A nanobody against a zinc-ribbon protein from Microbacteriaceae

The surface covered by this nanobody was made up of several strands, a cysteine-bearing loop and one face of a helix, all belonging to a zinc-ribbon 15 domain-containing protein from Microbacteriaceae. Every structure and outcome described here was computed from models of the interface, and none was measured.

Target sequence, possibly one domain of the protein: MFLIFGTRGSDTLLTVVRFVCGVCGVLAAQRVVRRTTKLSLFFVPLVPLSRSHRNECTNCGAVTRITAEQADRAMTWSDGRPGA

Starting nanobody sequence: EVQLVESGGGVVQPGGSLRLSCAASGFTSSNYADAWYRQAAGIERELIATITTRGVTYYVDSVKGRFTISRDNSENTMYLQMNSLRAEDTGLYYCARWDYNDFLGPYWGQGTLVTVSS

Co-folded model of the target and the binder:
Amino acid sequence: MFLIFGTRGSDTLLTVVRFVCGVCGVLAAQRVVRRTTKLSLFFVPLVPLSRSHRNECTNCGAVTRITAEQADRAMTWSDGRPGA
Amino acid sequence: EVQLVESGGGVVQPGGSLRLSCAASGFTSSNYADAWYRQAAGIERELIATITTRGVTYYVDSVKGRFTISRDNSENTMYLQMNSLRAEDTGLYYCARWDYNDFLGPYWGQGTLVTVSS
């Protein structure tokens, strides 16, 4: 009997939003990315173990961990939305 | 209700100075960046300066060395010191807040008018 166990991480770009970066202060594209880590089993489809979310600034490279709720809100945000 | 209110605009001669203020109220987040924009007649709003809560600043080339953005966290107020003003600096100046906790924004003030003329 042979069982091969492993994990796989894959990144999914959920959206890109133009936002003033909280680290560098530049209005730049912010990449909102989900990382999915899955268990892989021989003869068994991949099963999700975890998901995490991050924001990556394309100007300075800063990576900020965000919540799934923040990622969802970023996906509904459109560039140029009126403020208060 | 969140609100941004600009003040300090007026009429000045070329080479003069003005200090703009932006008072923020109703915001509950501590994770944001503030910005000044300006809009000349017939032109879209342009970003001119930003400041992060950690004090990191950014300026566009046309205002570098002449304008200084700052903030007073105890008063929840941001400032723009404008020196060596030129006719091309005439316009409506807006403050804006980019809130990172809920990705709502930017939030805008109503604007304060700056006129540079002789």
């Amino acid at each position: 009997m042979f069982l091969i166990f492993g994990t796989r991480g894959s990144d999914t770009l959920l959206t890109v939003v133009r936002f003033v970066c909280g680290v560098c202060g530049v209005l730049a594209a912010q990449r909102v990315v989900r990382r999915t880590t899955k268990l892989s089993l021989f003869f068994v489809p991949l099963v999700p173990l975890s998901r995490s979310h991050r924001n990556e600034c394309t100007n300075c490279g800063a990576v900020t961990r965000i919540t799934a709720e923040q990622a969802d809100r970023a996906m509904t945000w459109s560039d140029g939305r009126p403020g208060a | 209700e969140v609100q941004l209110v600009e003040s300090g605009g007026g009429v000045v001669q070329p080479g003069g100075s003005l200090r703009l203020s932006c008072a923020a109220s109703g915001f509950t987040s501590s994770n944001y960046a503030d910005a000044w924009y300006r809009q000349a007649a017939g032109i879209e709003r342009e970003l001119i300066a930003t400041i992060t809560t950690r004090g990191v600043t950014y300026y566009v080339d046309s205002v570098k060395g002449r304008f200084t953005i700052s903030r007073d966290n105890s008063e929840n107020t941001m400032y723009l010191q404008m020196n060596s003003l030129r006719a091309e600096d005439t316009g409506l100046y807006y403050c804006a807040r980019w809130d990172y906790n809920d990705f709502l924004g930017p939030y805008w003030g109503q604007g304060t008018l700056v006129t540079v003329s002789s």

Residues are numbered sequentially along each chain, not by an antibody scheme. In the starting design, the binder's CDR2 lay along the target's loop and its flanks, from V20 to V26, while W98, Y100 and F103 of CDR3 gathered around target F19. Each candidate was made from, and compared with, the best design up to that point, called the current lead.

The first candidate changed Y to N at position 58, in CDR2, and predicted affinity increased. The tyrosine had rested against target V26, whereas the asparagine formed a hydrogen bond to the backbone of target C24. A short amide probably suited the exposed main chain of this loop better than a ring did, although binder Y100 also rearranged, leaving target V20 for N55 and T64. This candidate became the current lead.

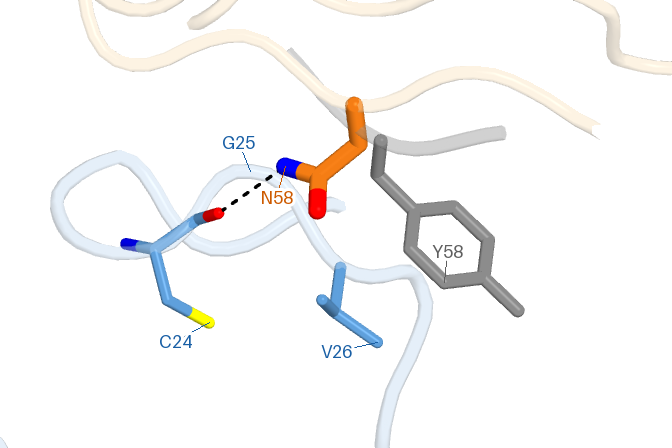
Y to N at position 58, with the old side chain gray, the new one orange, and target C24, G25 and V26 blue. These views use one predicted model apiece and draw its polar contacts as dashes; only those that persist from model to model count as bonds in the text.

Changing W to Y at position 98, in CDR3, was predicted to be neutral. Tyrosine met the same target residues as tryptophan, F19, V20 and L27, which suggested that a single aromatic ring was enough to cover this hydrophobic patch. The current lead kept W98.

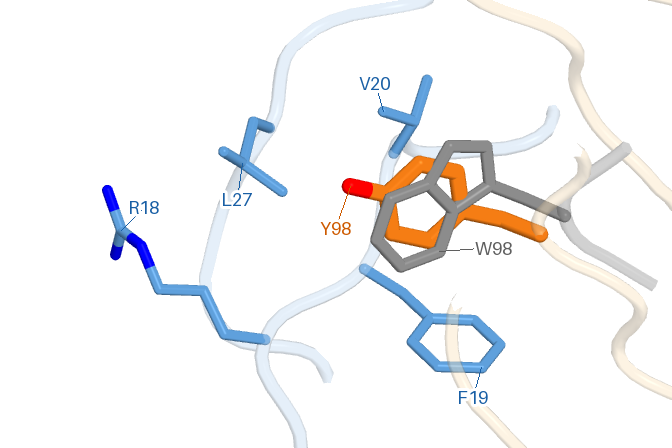
W to Y at position 98, beside target F19, V20 and L27.

A candidate combining T to S at position 50, in CDR2, with N to S at position 101, in CDR3, was predicted to be strongly damaging. S50 preserved the hydrogen bond to the backbone of target G25 but, lacking threonine's methyl group, lost the packing against target V20 and G25. S101 kept a backbone hydrogen bond to target R73 and gave up asparagine's bond to target Q70. Either loss could have mattered, and neither edit was kept.

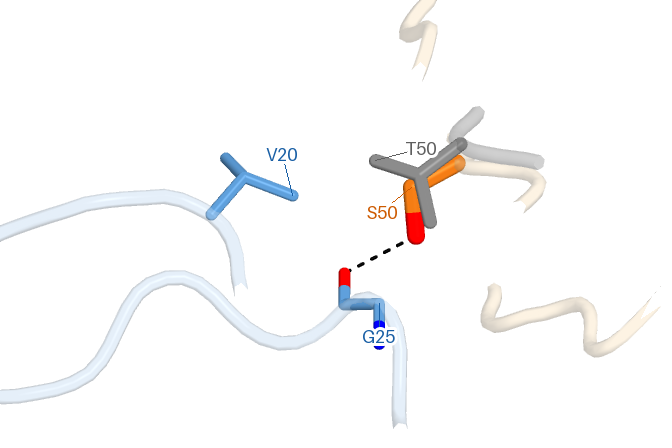
T to S at position 50, beside target V20 and G25.

Y to F at position 100, in CDR3, was expected to hurt binding. The ring still lay against target F19 and G22, but it exchanged target N55 and T64 for V20 and C21, and the hydrogen bond to the G22 backbone disappeared. The hydroxyl may have helped to anchor the ring beside the loop. Y100 stayed.

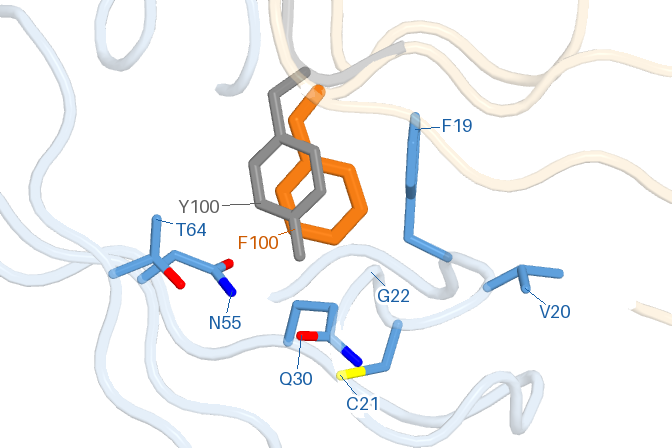
Y to F at position 100, with target F19 to G22, N55 and T64.

Further along CDR3, L to P at position 104 was predicted to be advantageous. Leucine had reached only target W77, while proline also fitted against V17 on a target strand and R73 and A74 on the helix. Its binder neighbour F103 gained contact with target V32 and a backbone hydrogen bond to R73. Proline restricts the main chain, and it plausibly held CDR3 in a shape that matched the meeting of strand and helix. The edit was carried forward alongside N58.

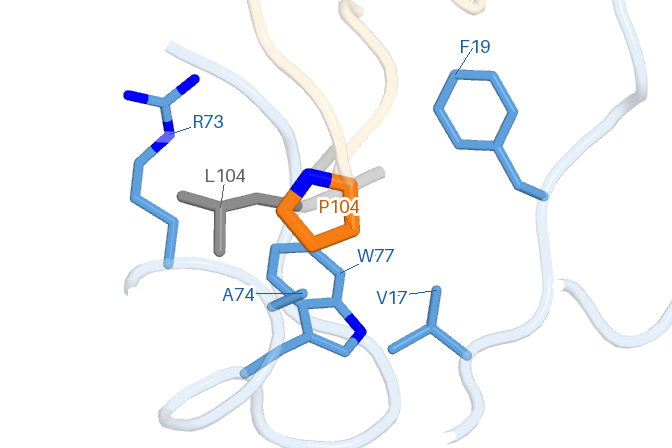
L to P at position 104, with the old binder laid onto the new pose near target V17, R73, A74 and W77.

With Y to I at position 32, in CDR1, and F to Y at position 103, in CDR3, predicted affinity decreased sharply. Y32 had only grazed target G22, and isoleucine made no lasting contact. F103 had occupied a largely hydrophobic site formed by target V17, F19, V32, N55, I66 and A74. Tyrosine stayed there and hydrogen bonded to N55, but lost V17. Burying a hydroxyl may have cost more than the bond returned, though the CDR1 edit could also have been responsible. The pair was dropped.

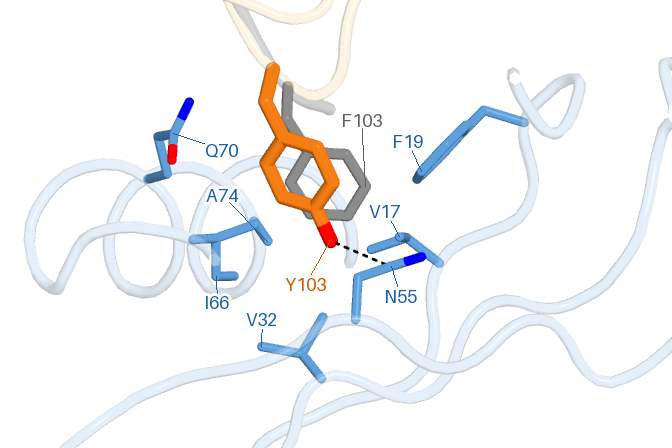
F to Y at position 103, among target V17, F19, V32, N55 and I66.

T to I at position 50, together with F to N at position 103, was predicted to be highly deleterious. The binder could not be placed reliably, so there were no new contacts to read. On chemical grounds, isoleucine lacked the hydroxyl that had bonded to target G25, and asparagine was small and polar for the site that phenylalanine had filled. The current lead stood.

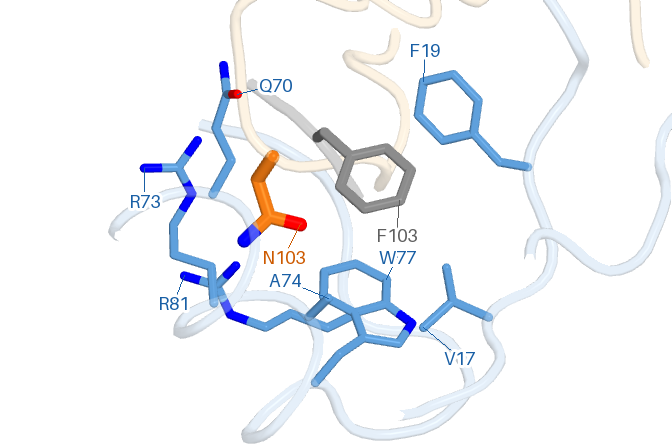
F to N at position 103, laid onto the earlier pose near target V17, F19 and A74.

G to A at position 105, in CDR3, lowered predicted affinity and was not kept. Glycine had made only glancing contact with target F19 and W77, and alanine did little more at target W77, G83 and A84. These local contacts did not explain the result. The cost may have been indirect, since binder W98, Y100 and F103 lost target L27, T64 and V32, respectively.

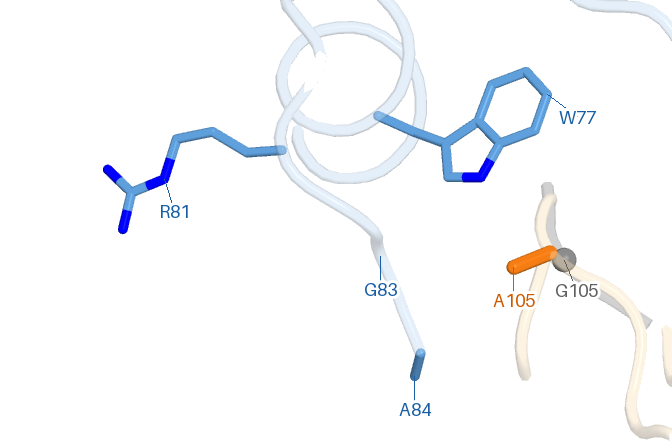
G to A at position 105, near target W77, G83 and A84.

The candidate with Y to P at position 100 was predicted to be damaging. Proline retained a backbone hydrogen bond to target Q70, but tyrosine's packing against target F19 and T64 and its bond to the G22 backbone were gone. Taken with the phenylalanine variant, this suggested that the full tyrosine side chain was useful here, and Y100 remained.

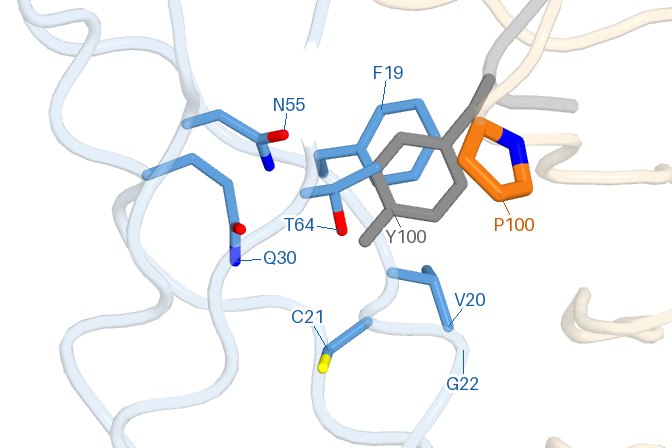
Y to P at position 100, with target F19, G22 and T64.

On its own, F to L at position 103 was expected to hurt greatly. Of the broad site that phenylalanine had spanned, leucine touched only target F19. The backbone hydrogen bond to target R73 was lost, and binder P104 came away from target R73 and A74. Hydrophobicity alone appeared insufficient, and the site probably needed the reach and flat face of the ring. F103 was retained.

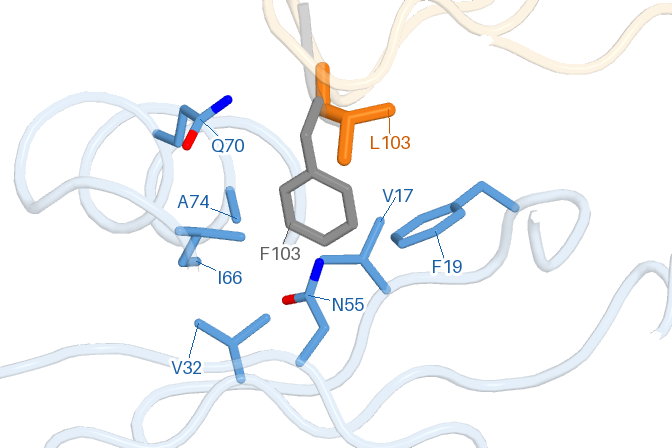
F to L at position 103, among target V17, F19, V32, I66 and A74.

A to R at position 33, in CDR1, was paired with N to R at position 101, and predicted affinity fell steeply. No dependable model of the complex emerged. A33 had sat at the very edge of contact with target V20, C21 and G22, where arginine may have lacked room. N101 had bonded through its backbone to target R73, so arginine there risked charge repulsion. Both edits were discarded.

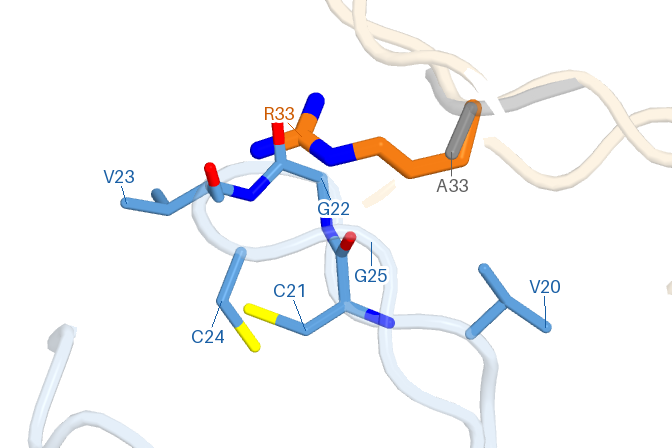
A to R at position 33, laid onto the earlier pose beside target V20 to G25.

Within CDR3, D to G at position 102 and G to L at position 105 were together predicted to be beneficial. Position 102 only brushed target R73 before and after, but L105 now settled against target W77, covering an aromatic surface that glycine and alanine had scarcely reached. That contact offered the simplest explanation, although the backbone freedom of G102 could also have contributed. Both edits joined N58 and P104 in the current lead.

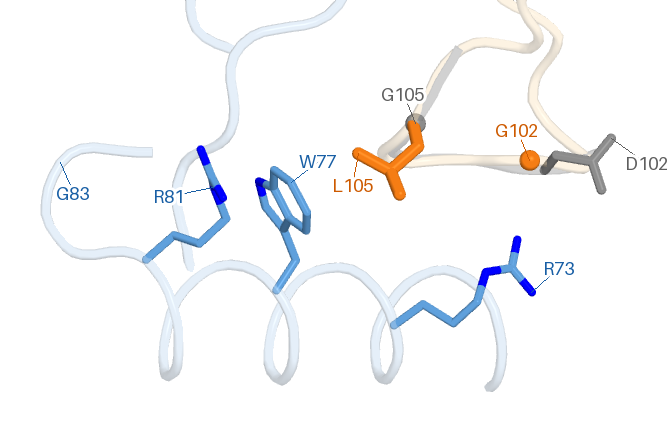
D to G at position 102 and G to L at position 105, near target R73 and W77.

A candidate carrying T to Y at position 52, in CDR2, and F to M at position 103 was predicted to be severely damaging. Its position on the target was uncertain. T52 had lain against target G22, where a bulky ring might have crowded the loop, and flexible methionine may have been a poor substitute for the rigid ring of F103. The effects could not be separated, and the current lead was unchanged.

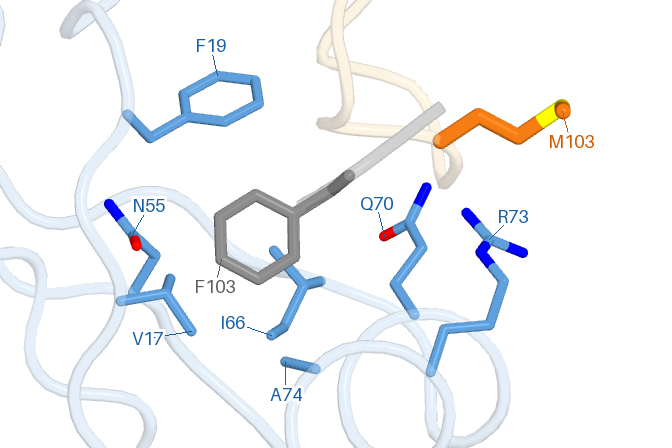
F to M at position 103, laid onto the earlier pose near target F19, N55, I66 and A74.

G to E at position 102 with P to E at position 104 produced a large decrease in predicted affinity. E102 formed a salt bridge with target R73, and E104 formed one with target R81. However, proline's contacts with target V17, R73, A74 and W77 vanished, and binder F103 lost target V32 and its backbone bond to R73. Surface salt bridges compete with water, and these apparently could not repay the lost packing. Neither glutamate was adopted.

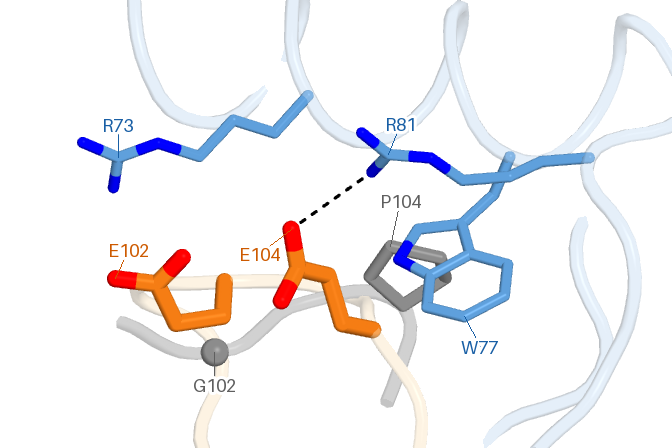
G to E at position 102 and P to E at position 104, with the old binder laid onto the new pose near target R73, W77 and R81.

P to F at position 104 was predicted to be strongly deleterious. Phenylalanine kept target A74 and found F19 and Q70, but gave up V17, R73 and W77. Binder Y100 and F103 also lost target T64 and V32, respectively. Since a larger hydrophobic residue fared so much worse, the value of proline probably lay in its compact shape and constrained backbone. P104 stayed.

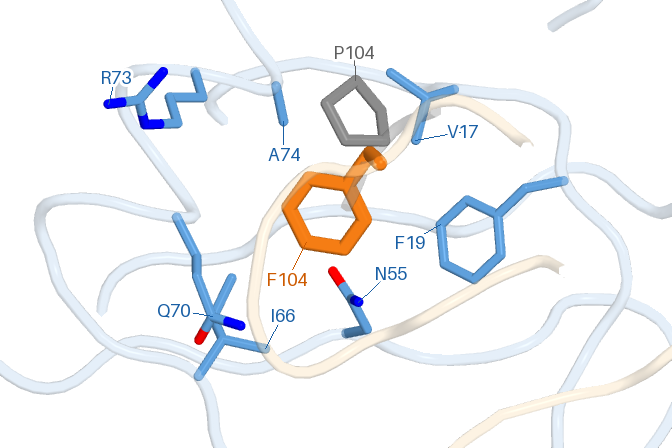
P to F at position 104, with target V17, F19, Q70, R73 and A74.

P to V at position 106, also in CDR3, was expected to hurt considerably. Proline had made no consistent contact with the target, and valine merely skimmed target P82. Yet the binder shifted, with T52 leaving target G22, W98 leaving target L27, and N58 losing its bond to the backbone of target G25. P106 may therefore have supported the interface indirectly by shaping CDR3, and it remained in the current lead.

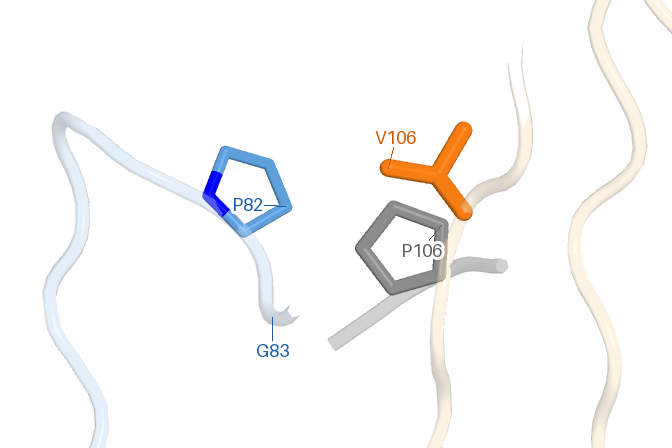
P to V at position 106, near target P82 and G83.

When N to S at position 101 was combined with P to L at position 104, predicted affinity decreased markedly. S101 lost the backbone hydrogen bond to target R73 and hardly reached Q70. L104 met target F19 and A74 but not V17, R73 or W77. The result agreed with the earlier preference for proline, though serine may have shared the cost, and the candidate was set aside.

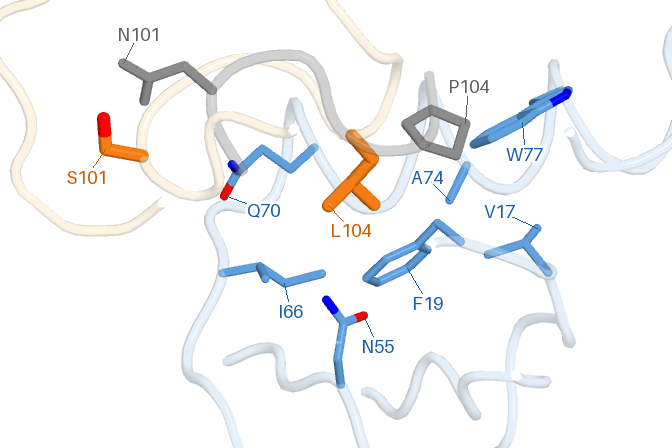
N to S at position 101 and P to L at position 104, with target V17, F19, Q70, A74 and W77.

Y to R at position 100 and F to E at position 103 were jointly predicted to be very damaging. The modelled binder found no reliable placement. Both original rings had lain against target F19, and charged side chains would presumably have been costly to bury on so nonpolar a surface. The current lead kept both aromatic residues.

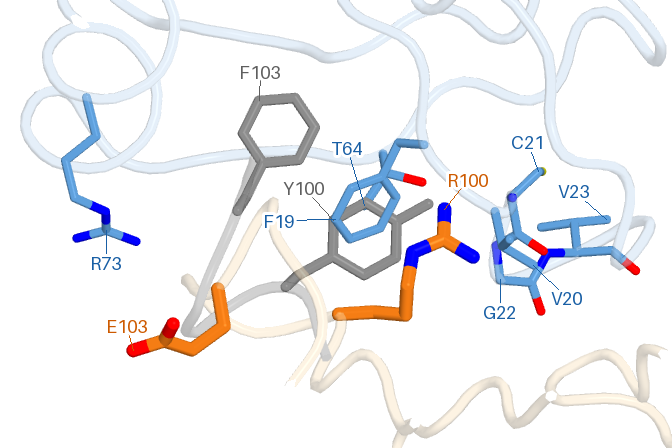
Y to R at position 100 and F to E at position 103, laid onto the earlier pose near target F19, G22, T64 and R73.

A to Y at position 33, accompanied by D to L at position 99 in CDR3, was expected to hurt severely. Y33 pressed against target V20 and hydrogen bonded to its backbone, while L99 lost the marginal contact that aspartate had made with target F19. The binder as a whole took up a different pose, perhaps because the original one had no room for tyrosine, though the loss of aspartate could also have reshaped CDR3. Neither edit was carried forward.

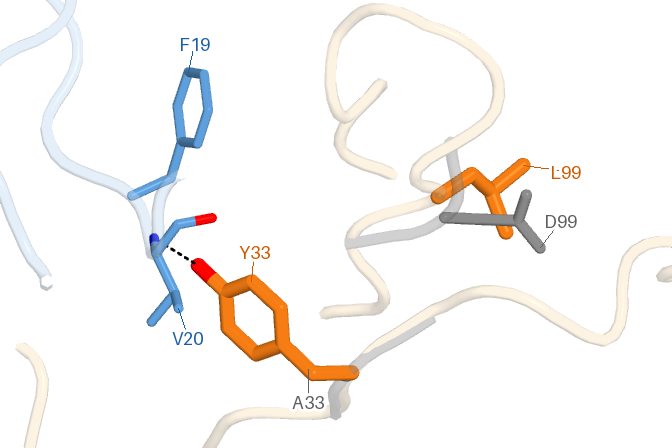
A to Y at position 33 and D to L at position 99, with the old binder laid onto the new pose beside target F19 and V20.

The best design overall carried Y to N at position 58, D to G at position 102, L to P at position 104 and G to L at position 105. It was predicted to be far better than the starting design, and its interface was modelled with confidence.

Final nanobody sequence: EVQLVESGGGVVQPGGSLRLSCAASGFTSSNYADAWYRQAAGIERELIATITTRGVTNYVDSVKGRFTISRDNSENTMYLQMNSLRAEDTGLYYCARWDYNGFPLPYWGQGTLVTVSS

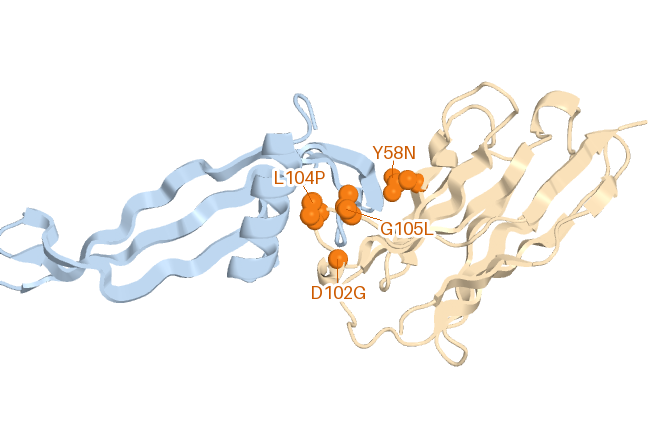
The final complex, with the target pale blue, the binder pale orange and the side chains that differ from the start as orange spheres.

Against this target, the predictions favored a CDR3 that laid closely fitting hydrophobic side chains across the strands and helix. At its centre, binder F103 filled the site around target F19, V32, I66 and A74. Beside it, compact P104 spanned target V17 and the helix, and L105, favored in company with G102, covered target W77. Position 100 did best with tyrosine, offering a ring to target F19 and a hydroxyl to the G22 backbone, while position 98 accepted either tryptophan or tyrosine. In CDR2, the favored side chains were short and polar, with T50 and N58 bonding to the target backbone at C24 and G25, and T52 resting against target G22.

The predictions disfavored replacing F103, Y100 or P104, and also P106, even though it made no steady contact. Candidates that put bulky residues at positions 33 or 52, or new charges at positions 100 to 104, all fared poorly, although those edits were seen only in pairs. An added hydrogen bond or salt bridge did not rescue a candidate whose hydrophobic fit had been disturbed.